Side-chain changes in a minibinder against FAM136A

The binder covers a long, mostly helical surface of FAM136A from Parachela, where nonpolar side chains lie among glutamines and charged residues. It is an 86-residue minibinder that meets this surface mainly through its first two helices. Everything said here about structures, contacts and binding comes from computed models, and none of it is measured.

Target sequence: MEAAQKKVEDAVNGMLNEIDTSHLRNLQAQSFKCCASCCDDTKKTMEDRQRCIGSCMETVAKAQDVLGHELNDFQGRIERCIMSCQDEMKDKVTDKSLSKKVTAHYEECVIQCADTNIRALSGVTKRVQTQLSKIVK

Starting binder sequence: MSEKSFKRFYNKFQKFLDKANSILEFINELDENMEKVKKALKEVIKFIINLFEIIFSFLFAFGFGSEEEKDEKKEAKKLYKSVMKL

Predicted complex (target, then binder):
């Protein structure tokens, strides 16, 4: 069970790093350069500068919405899968003759949740990258 | 900002923890022979807390960290510590 947990954590970290290197680093850099350009324009009033900076940061806000939506959905999916395992385990623990079997079944159920959701990560990665590409352009 | 996305993410995570703690308390009342079941449940709760921390920290770092989001991260760490005491 610990090996499956580590496998999920490593897979999620790998996906986040891929999204960062493929899109987020450059998106942040572009947004900061845009903000710096707002400040460098000596013809802008303070109000114009604030409006300019707000416009530059819209790209970051859209990226946050994409990331939040997809990662929240992924986390929720694995949580629901595991909660189903826990409900099944709860139903079985009242039968003392099944106590050792209940633990083994619960652990197997959780391992299957992990494996299923690792397989979904490539789809999550592709959806996020596609949506972020549309924002940058 | 995506402040609503962070709030929804934290709220879903909190609901998971509340349900899991309820099940752990139920098991604690049954019998000492349930120690293997309690241990397995605690390890899975720890796993989900770690996963939440990975994702939340990533979203927080990219969001440039509002004060409300920092408070939610503190509360998540507090929940982690209280779960590990059970």
């Amino acid at each position: 069970m610990e090996a499956a947990q580590k496998k999920v954590e490593d897979a999620v970290n790998g996906m986040l790093n891929e999204i960062d290197t493929s899109h987020l680093r450059n998106l942040q850099a572009q947004s900061f350069k845009c903000c710096a350009s707002c400040c460098d324009d000596t013809k802008k009033t303070m109000e114009d500068r604030q409006r300019c900076i707000g416009s530059c940061m819209e790209t970051v806000a859209k990226a946050q919405d994409v990331l939040g939506h997809e990662l929240n959905d992924f986390q929720g999916r694995i949580e629901r899968c595991i909660m189903s395992c826990q409900d099944e385990m709860k139903d079985k623990v009242t039968d003392k003759s099944l106590s050792k079997k209940v633990t083994a079944h619960y652990e197997e159920c959780v391992i299957q949740c992990a494996d299923t959701n690792i397989r979904a990560l490539s789809g999550v990665t592709k959806r996020v990258q596609t949506q972020l590409s549309k924002i940058v352009k | 900002m995506s402040e609503k996305s962070f709030k929804r993410f934290y709220n879903k995570f909190q609901k998971f923890l509340d349900k899991a703690n309820s099940i752990l308390e139920f098991i604690n009342e049954l019998d000492e022979n349930m120690e293997k079941v309690k241990k397995a449940l605690k390890e899975v709760i720890k796993f989900i807390i770690n996963l939440f921390e990975i994702i939340f920290s990533f979203l927080f770092a990219f969001g440039f960290g509002s004060e409300e989001e920092k408070d939610e991260k503190k509360e998540a760490k507090k929940l982690y510590k209280s779960v590990m005491k059970l």

Each candidate is made from, and compared with, the best design so far, called the incumbent. All changes are to binder residues.

1. Asp31Glu + Ile55Phe is predicted to be harmful. On helix 2, Ile55 rests against target Leu71 and Gln75, and phenylalanine extends this to Val12 and Phe74. However, binder Leu51 loses target Ile78 and binder Phe62 loses target Leu67, so the larger ring may disturb the fit along the helix. Loop position 31 has no lasting contact with either side chain. The starting design remains the incumbent.

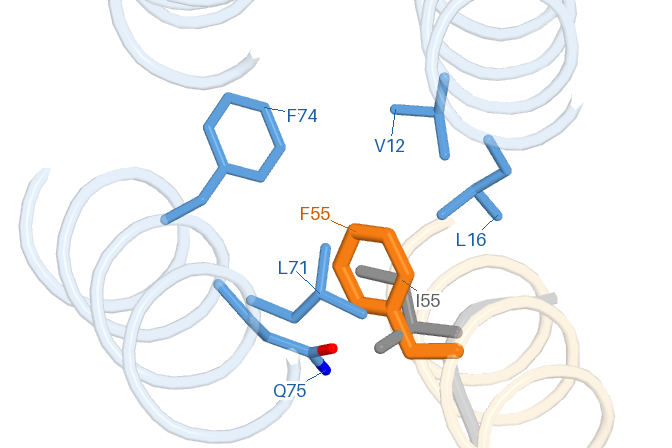
Ile55Phe is shown near target Val12, Leu71, Phe74 and Gln75, with the old side chain in gray, the new one in orange and target residues in blue. Dashes in these pictures mark polar contacts in a single prediction; only those that persist from model to model count as bonds in the text.

2. Phe47Thr + Phe62Arg gives a large predicted loss and is discarded. In the incumbent, Phe47 lies against target Gln5, Val8, Glu9, Ile78 and Ile82, while Phe62, farther along helix 2, covers Leu24, Gln28, Val60, Ala63, Gln64 and Leu67. The candidate cannot be placed reliably on the target, so its contacts are unknown. Shrinking one ring and putting a charge in place of the other plausibly removes much nonpolar packing, but their effects cannot be separated.

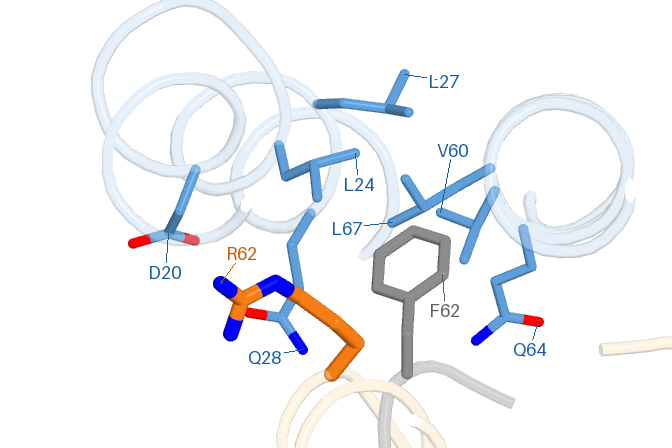
Phe62Arg is shown with target Leu24, Gln28, Val60, Gln64 and Leu67.

3. With Phe58Leu + Leu59Met, predicted binding is weaker, and the incumbent stands. Phe58 originally contacts target Leu16, Leu24, Leu67 and Leu71, and its helix 2 neighbour Leu59 meets Leu67, Gly68 and Leu71. The model of the new complex is too uncertain to give contacts. Both replacements are nonpolar, which suggests that this leucine-rich patch is sensitive to side-chain shape and size.

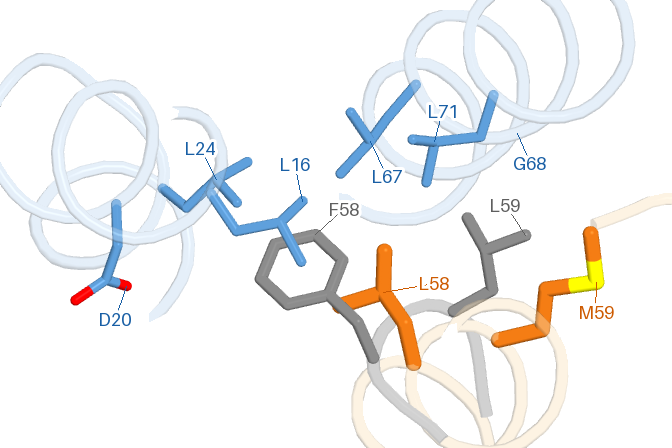
Phe58Leu and Leu59Met are shown among target Leu16, Leu24, Leu67 and Leu71.

4. Leu30Glu + Val44Ser gives a large predicted gain and becomes the incumbent. Valine at helix 2 position 44 touches target Met1, Ile82, Tyr106 and Val110, whereas serine sits against Tyr106 and hydrogen bonds to it. Loop residue 30 gives up target Val93, and binder Lys36 and Val37 pick up target Thr103 and Val102. A hydroxyl suits a tyrosine neighbour, and glutamate suits an exposed loop, but neither change can be credited alone.

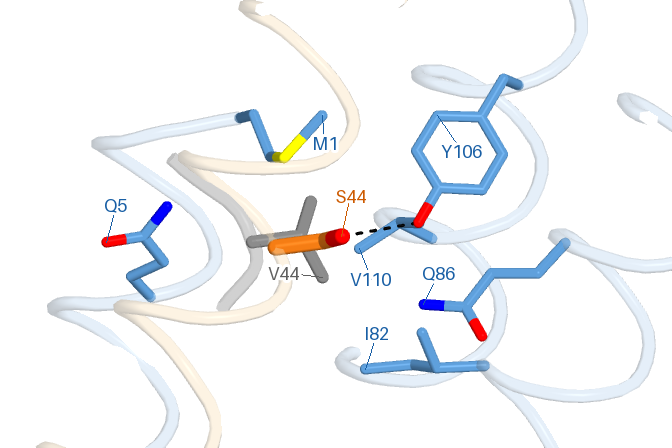
Val44Ser is shown with target Met1, Ile82, Tyr106 and Val110.

5. Phe9Gly + Phe13Lys, both in helix 1, is predicted to be harmful and is not kept. Glycine loses the packing of Phe9 on target Asn72 and Gln75. Lys13 forms a salt bridge with target Glu79, which the old phenylalanine only grazes, while binder Phe16 loses that residue. The new charge pair may be too little to offset a missing ring and glycine's tendency to loosen helices.

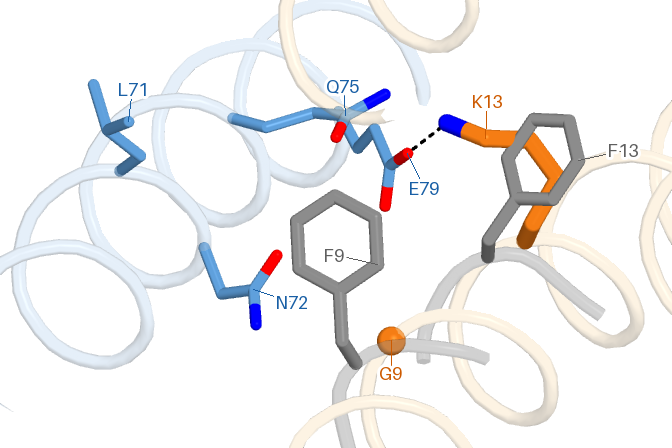
Phe9Gly and Phe13Lys are shown beside target Asn72, Gln75 and Glu79.

6. Phe6Trp + Arg8Lys leaves predicted binding essentially unchanged, so the incumbent stays. Phe6 has no steady partner, and tryptophan only brushes target Gln64. Arg8 is in marginal contact with target Asn72, and lysine makes no lasting contact. Both helix 1 positions seem peripheral in this design.

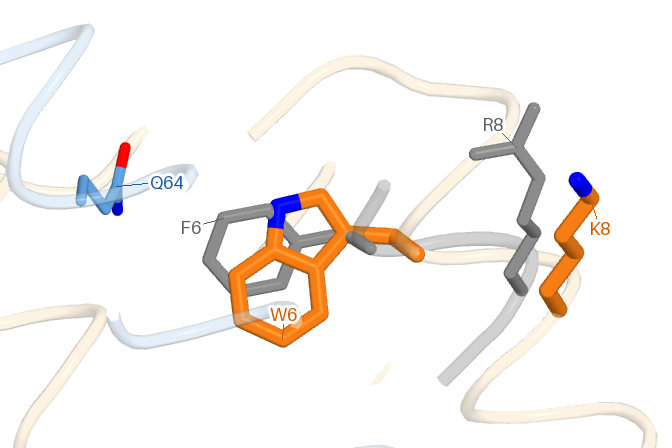
Phe6Trp and Arg8Lys are shown with target Gln64.

7. Phe26Glu + Phe47Leu is predicted to be harmless, but offers no gain and is set aside. In helix 1, Phe26 leans on target Lys90, which glutamate scarcely reaches despite its opposite charge. Leu47 keeps target Gln5 and gives up Val8, Ile82, Val110 and Ala114. New contacts elsewhere, including binder Leu41 with target Tyr106, may compensate for the lost rings.

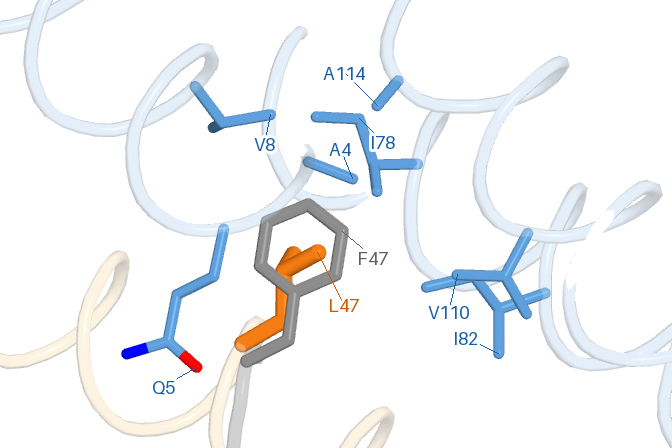
Phe47Leu is shown with target Gln5, Val8, Ile82, Val110 and Ala114.

8. Predicted binding is stronger with Lys12Ser + Phe16Leu, and these helix 1 changes are carried forward. Lys12 sits close to the like charge of target Arg80, whereas serine hydrogen bonds to Glu79. Leu16 keeps target Ile82 and Met83, releases Glu79 and adds a backbone hydrogen bond with Gln86. Binder Arg8 now hydrogen bonds to target Asn72 and forms a salt bridge with Glu79, although binder Phe9 loses its packing. Relief of repulsion and better polar pairing are likely contributors.

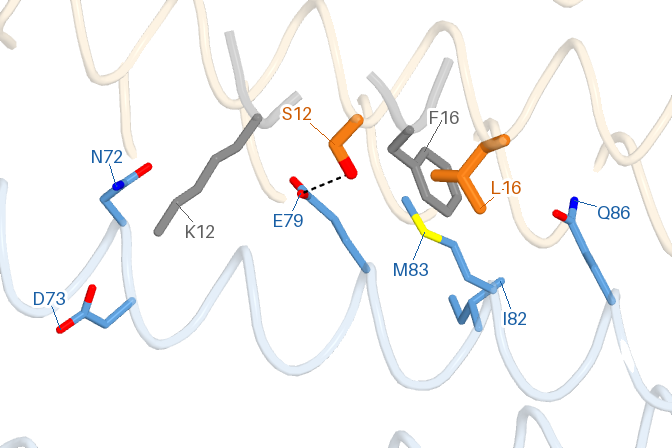
Lys12Ser and Phe16Leu are shown with target Asn72, Glu79, Ile82, Met83 and Gln86.

9. Met34Phe + Phe47Leu is predicted to be helpful and replaces the incumbent. Neither side chain at position 34, early in helix 2, holds a target contact. Leu47 again keeps only target Gln5, releasing Val8, Ile78 and Ile82. Binder Asn33 gains target Ser99, and binder Ser44 gains target Met1. These contacts do not readily explain the gain, and since Phe47Leu also appears in the neutral candidate 7, its own contribution is uncertain.

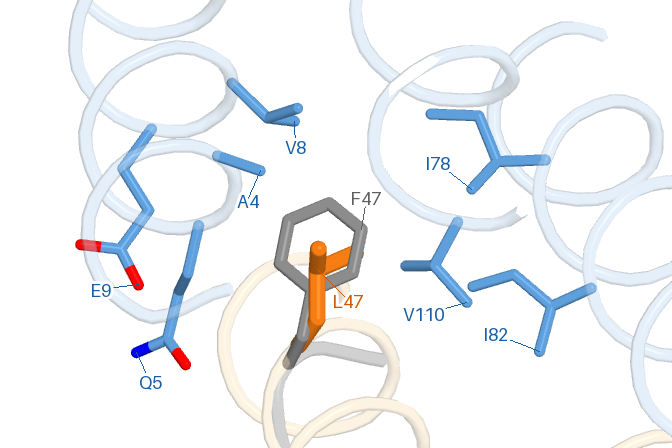
Phe47Leu is shown with target Gln5, Val8, Ile78 and Ile82.

10. Phe9Leu + Ala40Ser brings a predicted loss and is dropped. On helix 2, Ser40 keeps the alanine's contact with target Tyr106 and adds a hydrogen bond to Glu107. Leu9 touches target Asn72 as well as Gln75, the partner of Phe9. Meanwhile binder Ser5 and Arg8 lose their hold on target Asn72, so a shift at the start of helix 1 may outweigh the added bond.

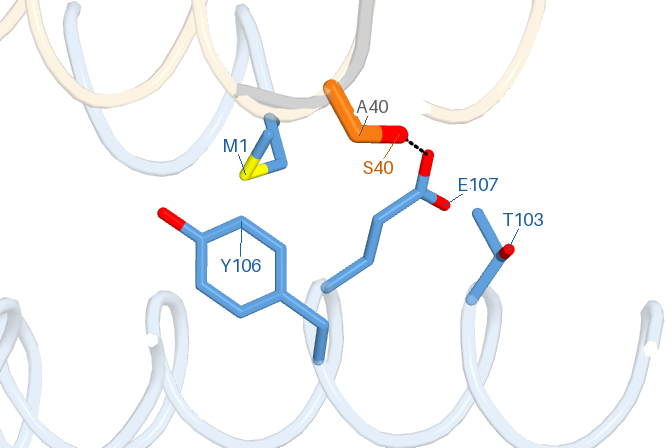
Ala40Ser is shown near target Thr103, Tyr106 and Glu107.

11. Glu43Ala + Phe62Leu makes no appreciable difference to predicted binding and is not adopted. Alanine removes a negative charge near target Glu107 and touches target Met1. Leu62 retains target Leu24, Val60 and Gln64, losing Ala63. A smaller nonpolar residue appears adequate at this end of helix 2, although the relieved repulsion could mask a cost.

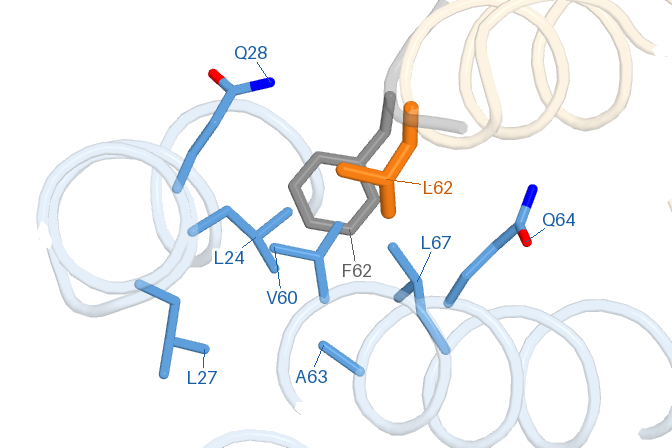
Phe62Leu is shown with target Leu24, Val60, Ala63 and Gln64.

12. Phe9Leu + Ala20Ser weakens predicted binding, leaving the incumbent in place. In helix 1, Ser20 hydrogen bonds to target Gln86, which alanine hardly touches. Leu9 again adds target Asn72 to Gln75, and binder Arg8 again loses its packing on Asn72. Every candidate that replaces Phe9 fares worse, which suggests that the ring matters, though it is never changed alone.

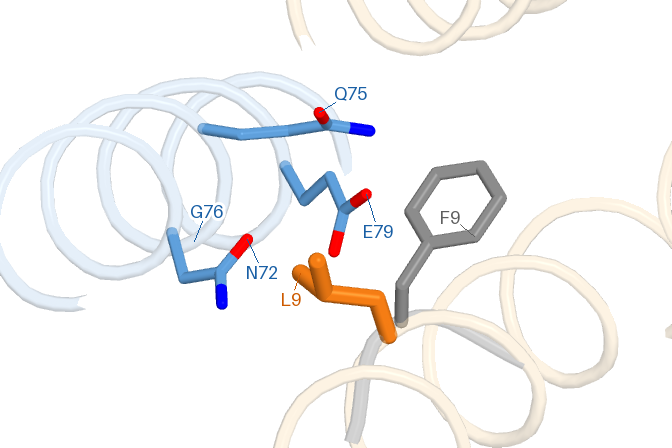
Phe9Leu is shown beside target Asn72, Gln75 and Glu79.

13. Leu16Phe + Phe58Ala is predicted to be very harmful and is rejected. Binder Phe16 keeps target Glu79, Ile82 and Met83, but trades the backbone hydrogen bond with Gln86 for packing. Ala58 retains target Leu16 and loses Leu24 and Leu67, probably leaving a gap in the leucine patch. That reading agrees with candidate 3, but binder Ser5 and Arg8 also lose target Asn72, so helix 1 may share the cost.

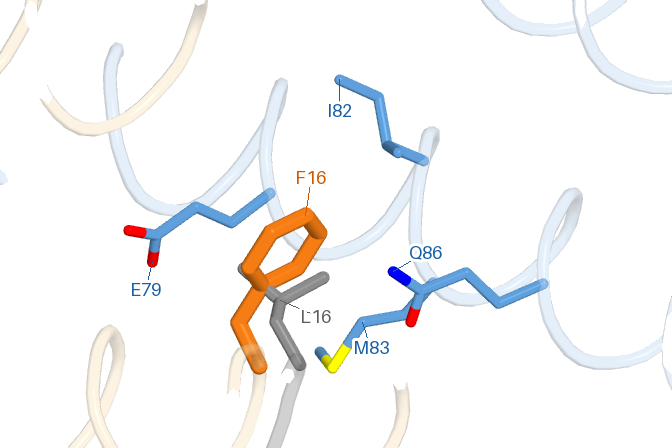
Leu16Phe is shown with target Glu79, Ile82, Met83 and Gln86.

14. For Ile27Tyr + Asn33Trp, predicted binding is about level, and the incumbent is retained. Loop residue 27 keeps target Val93, exchanges Leu98 for Lys96 and Ser99, and hydrogen bonds to Ser99. Position 33 moves from target Leu98 and Ser99 to Ser99, Lys100 and Thr103. The bigger rings spread over a largely polar edge, where extra coverage seems to add little.

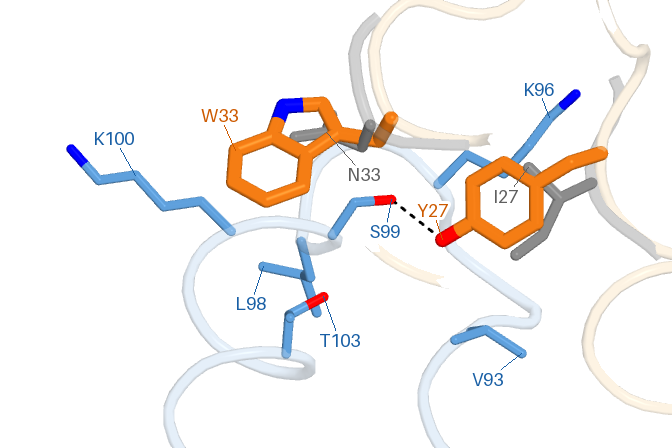
Ile27Tyr and Asn33Trp are shown with target Val93, Lys96, Ser99, Lys100 and Thr103.

15. Met1Tyr + Ser44Val is predicted to be neutral and is not carried forward. The binder's terminal methionine grazes target Gln64, while tyrosine packs against Gln75 and hydrogen bonds to it. Val44 loses the hydrogen bond to target Tyr106, keeps its packing on Met1, Tyr106 and Val110, and adds Ile82. Either the tyrosine compensates, or serine is less important than candidate 4 might suggest.

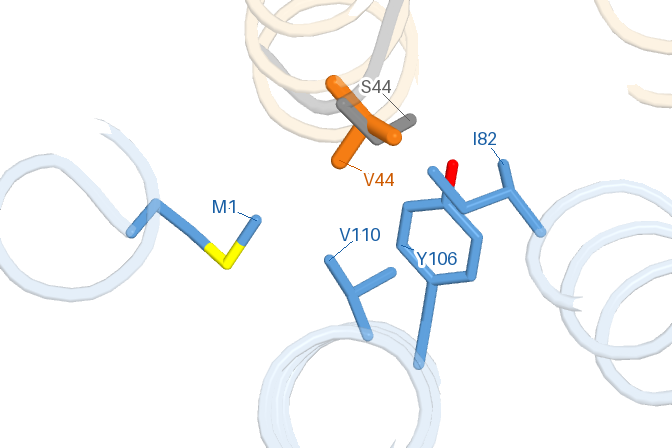
Ser44Val is shown with target Met1, Ile82, Tyr106 and Val110.

16. Leu41Gln + Lys46Gln, both in helix 2, yields neither a predicted gain nor a loss, and the incumbent holds. Leu41 contacts target Met89 and Tyr106. Glutamine gives up Met89 but hydrogen bonds to Gln86 and Tyr106, apparently an even trade at a site with both polar and nonpolar groups. Position 46 only skims target Gln5 with either side chain.

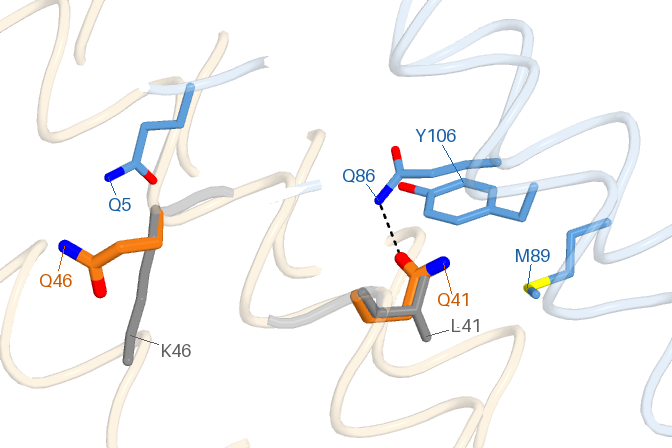
Leu41Gln and Lys46Gln are shown with target Gln5, Gln86, Met89 and Tyr106.

17. Lys19Arg + Glu43Val is predicted to be harmless, with no advantage over the incumbent. On helix 1, arginine preserves the lysine's salt bridge with target Asp87, shifts its packing from Gln86 to Met83 and hydrogen bonds to the Met83 backbone. Val43 touches target Met1 and Glu2, while binder Ser44 loses Met1. As in candidate 11, removing the charge near target Glu107 brings no evident benefit.

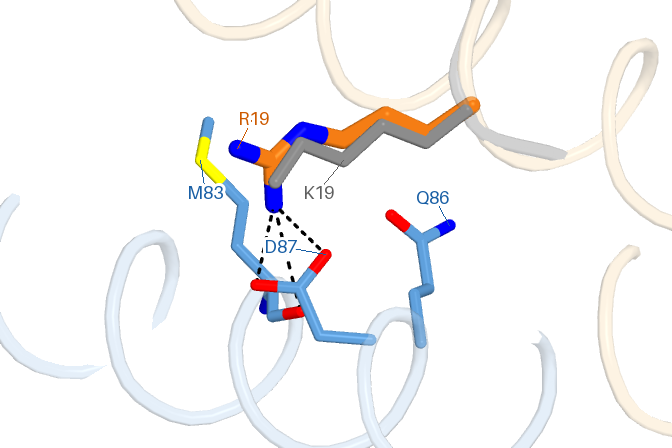
Lys19Arg is shown with target Met83, Gln86 and Asp87.

The best design overall is candidate 9, which carries Lys12Ser + Phe16Leu + Leu30Glu + Met34Phe + Val44Ser + Phe47Leu. Its predicted binding is much stronger than that of the starting design, and its interface is modelled with confidence.

Final binder sequence: MSEKSFKRFYNSFQKLLDKANSILEFINEEDENFEKVKKALKESIKLIINLFEIIFSFLFAFGFGSEEEKDEKKEAKKLYKSVMKL

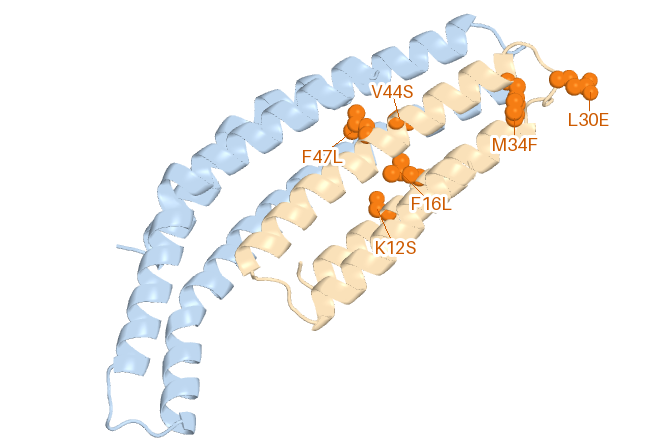
The whole final complex is shown with the target in pale blue, the binder in pale orange and the side chains that differ from the start as orange spheres.

The predictions favor a nonpolar face on helix 2, with binder Ile48, Leu51, Ile55, Phe58, Leu59 and Phe62 running from target Ile78 and Ile82 to the patch around Leu24, Leu67 and Leu71. Position 58 appears to need its large ring, whereas leucine serves at 47 and 62. Near target Tyr106, binder positions 41 and 44 accept either nonpolar or hydrogen-bonding side chains.

On helix 1, the predictions favor Phe9 against target Gln75, Arg8 and Ser12 pairing with target Glu79, leucine at 16 against target Ile82 and Met83, and a positive charge at 19 facing target Asp87. They argue against shrinking Phe9 or Phe58, enlarging Ile55, placing lysine near target Arg80, or making positions 47 and 62 polar together. Added hydrogen bonds and bulk at the edges bring no dependable predicted gain. Because every candidate combines changes, these preferences for individual positions remain inferences.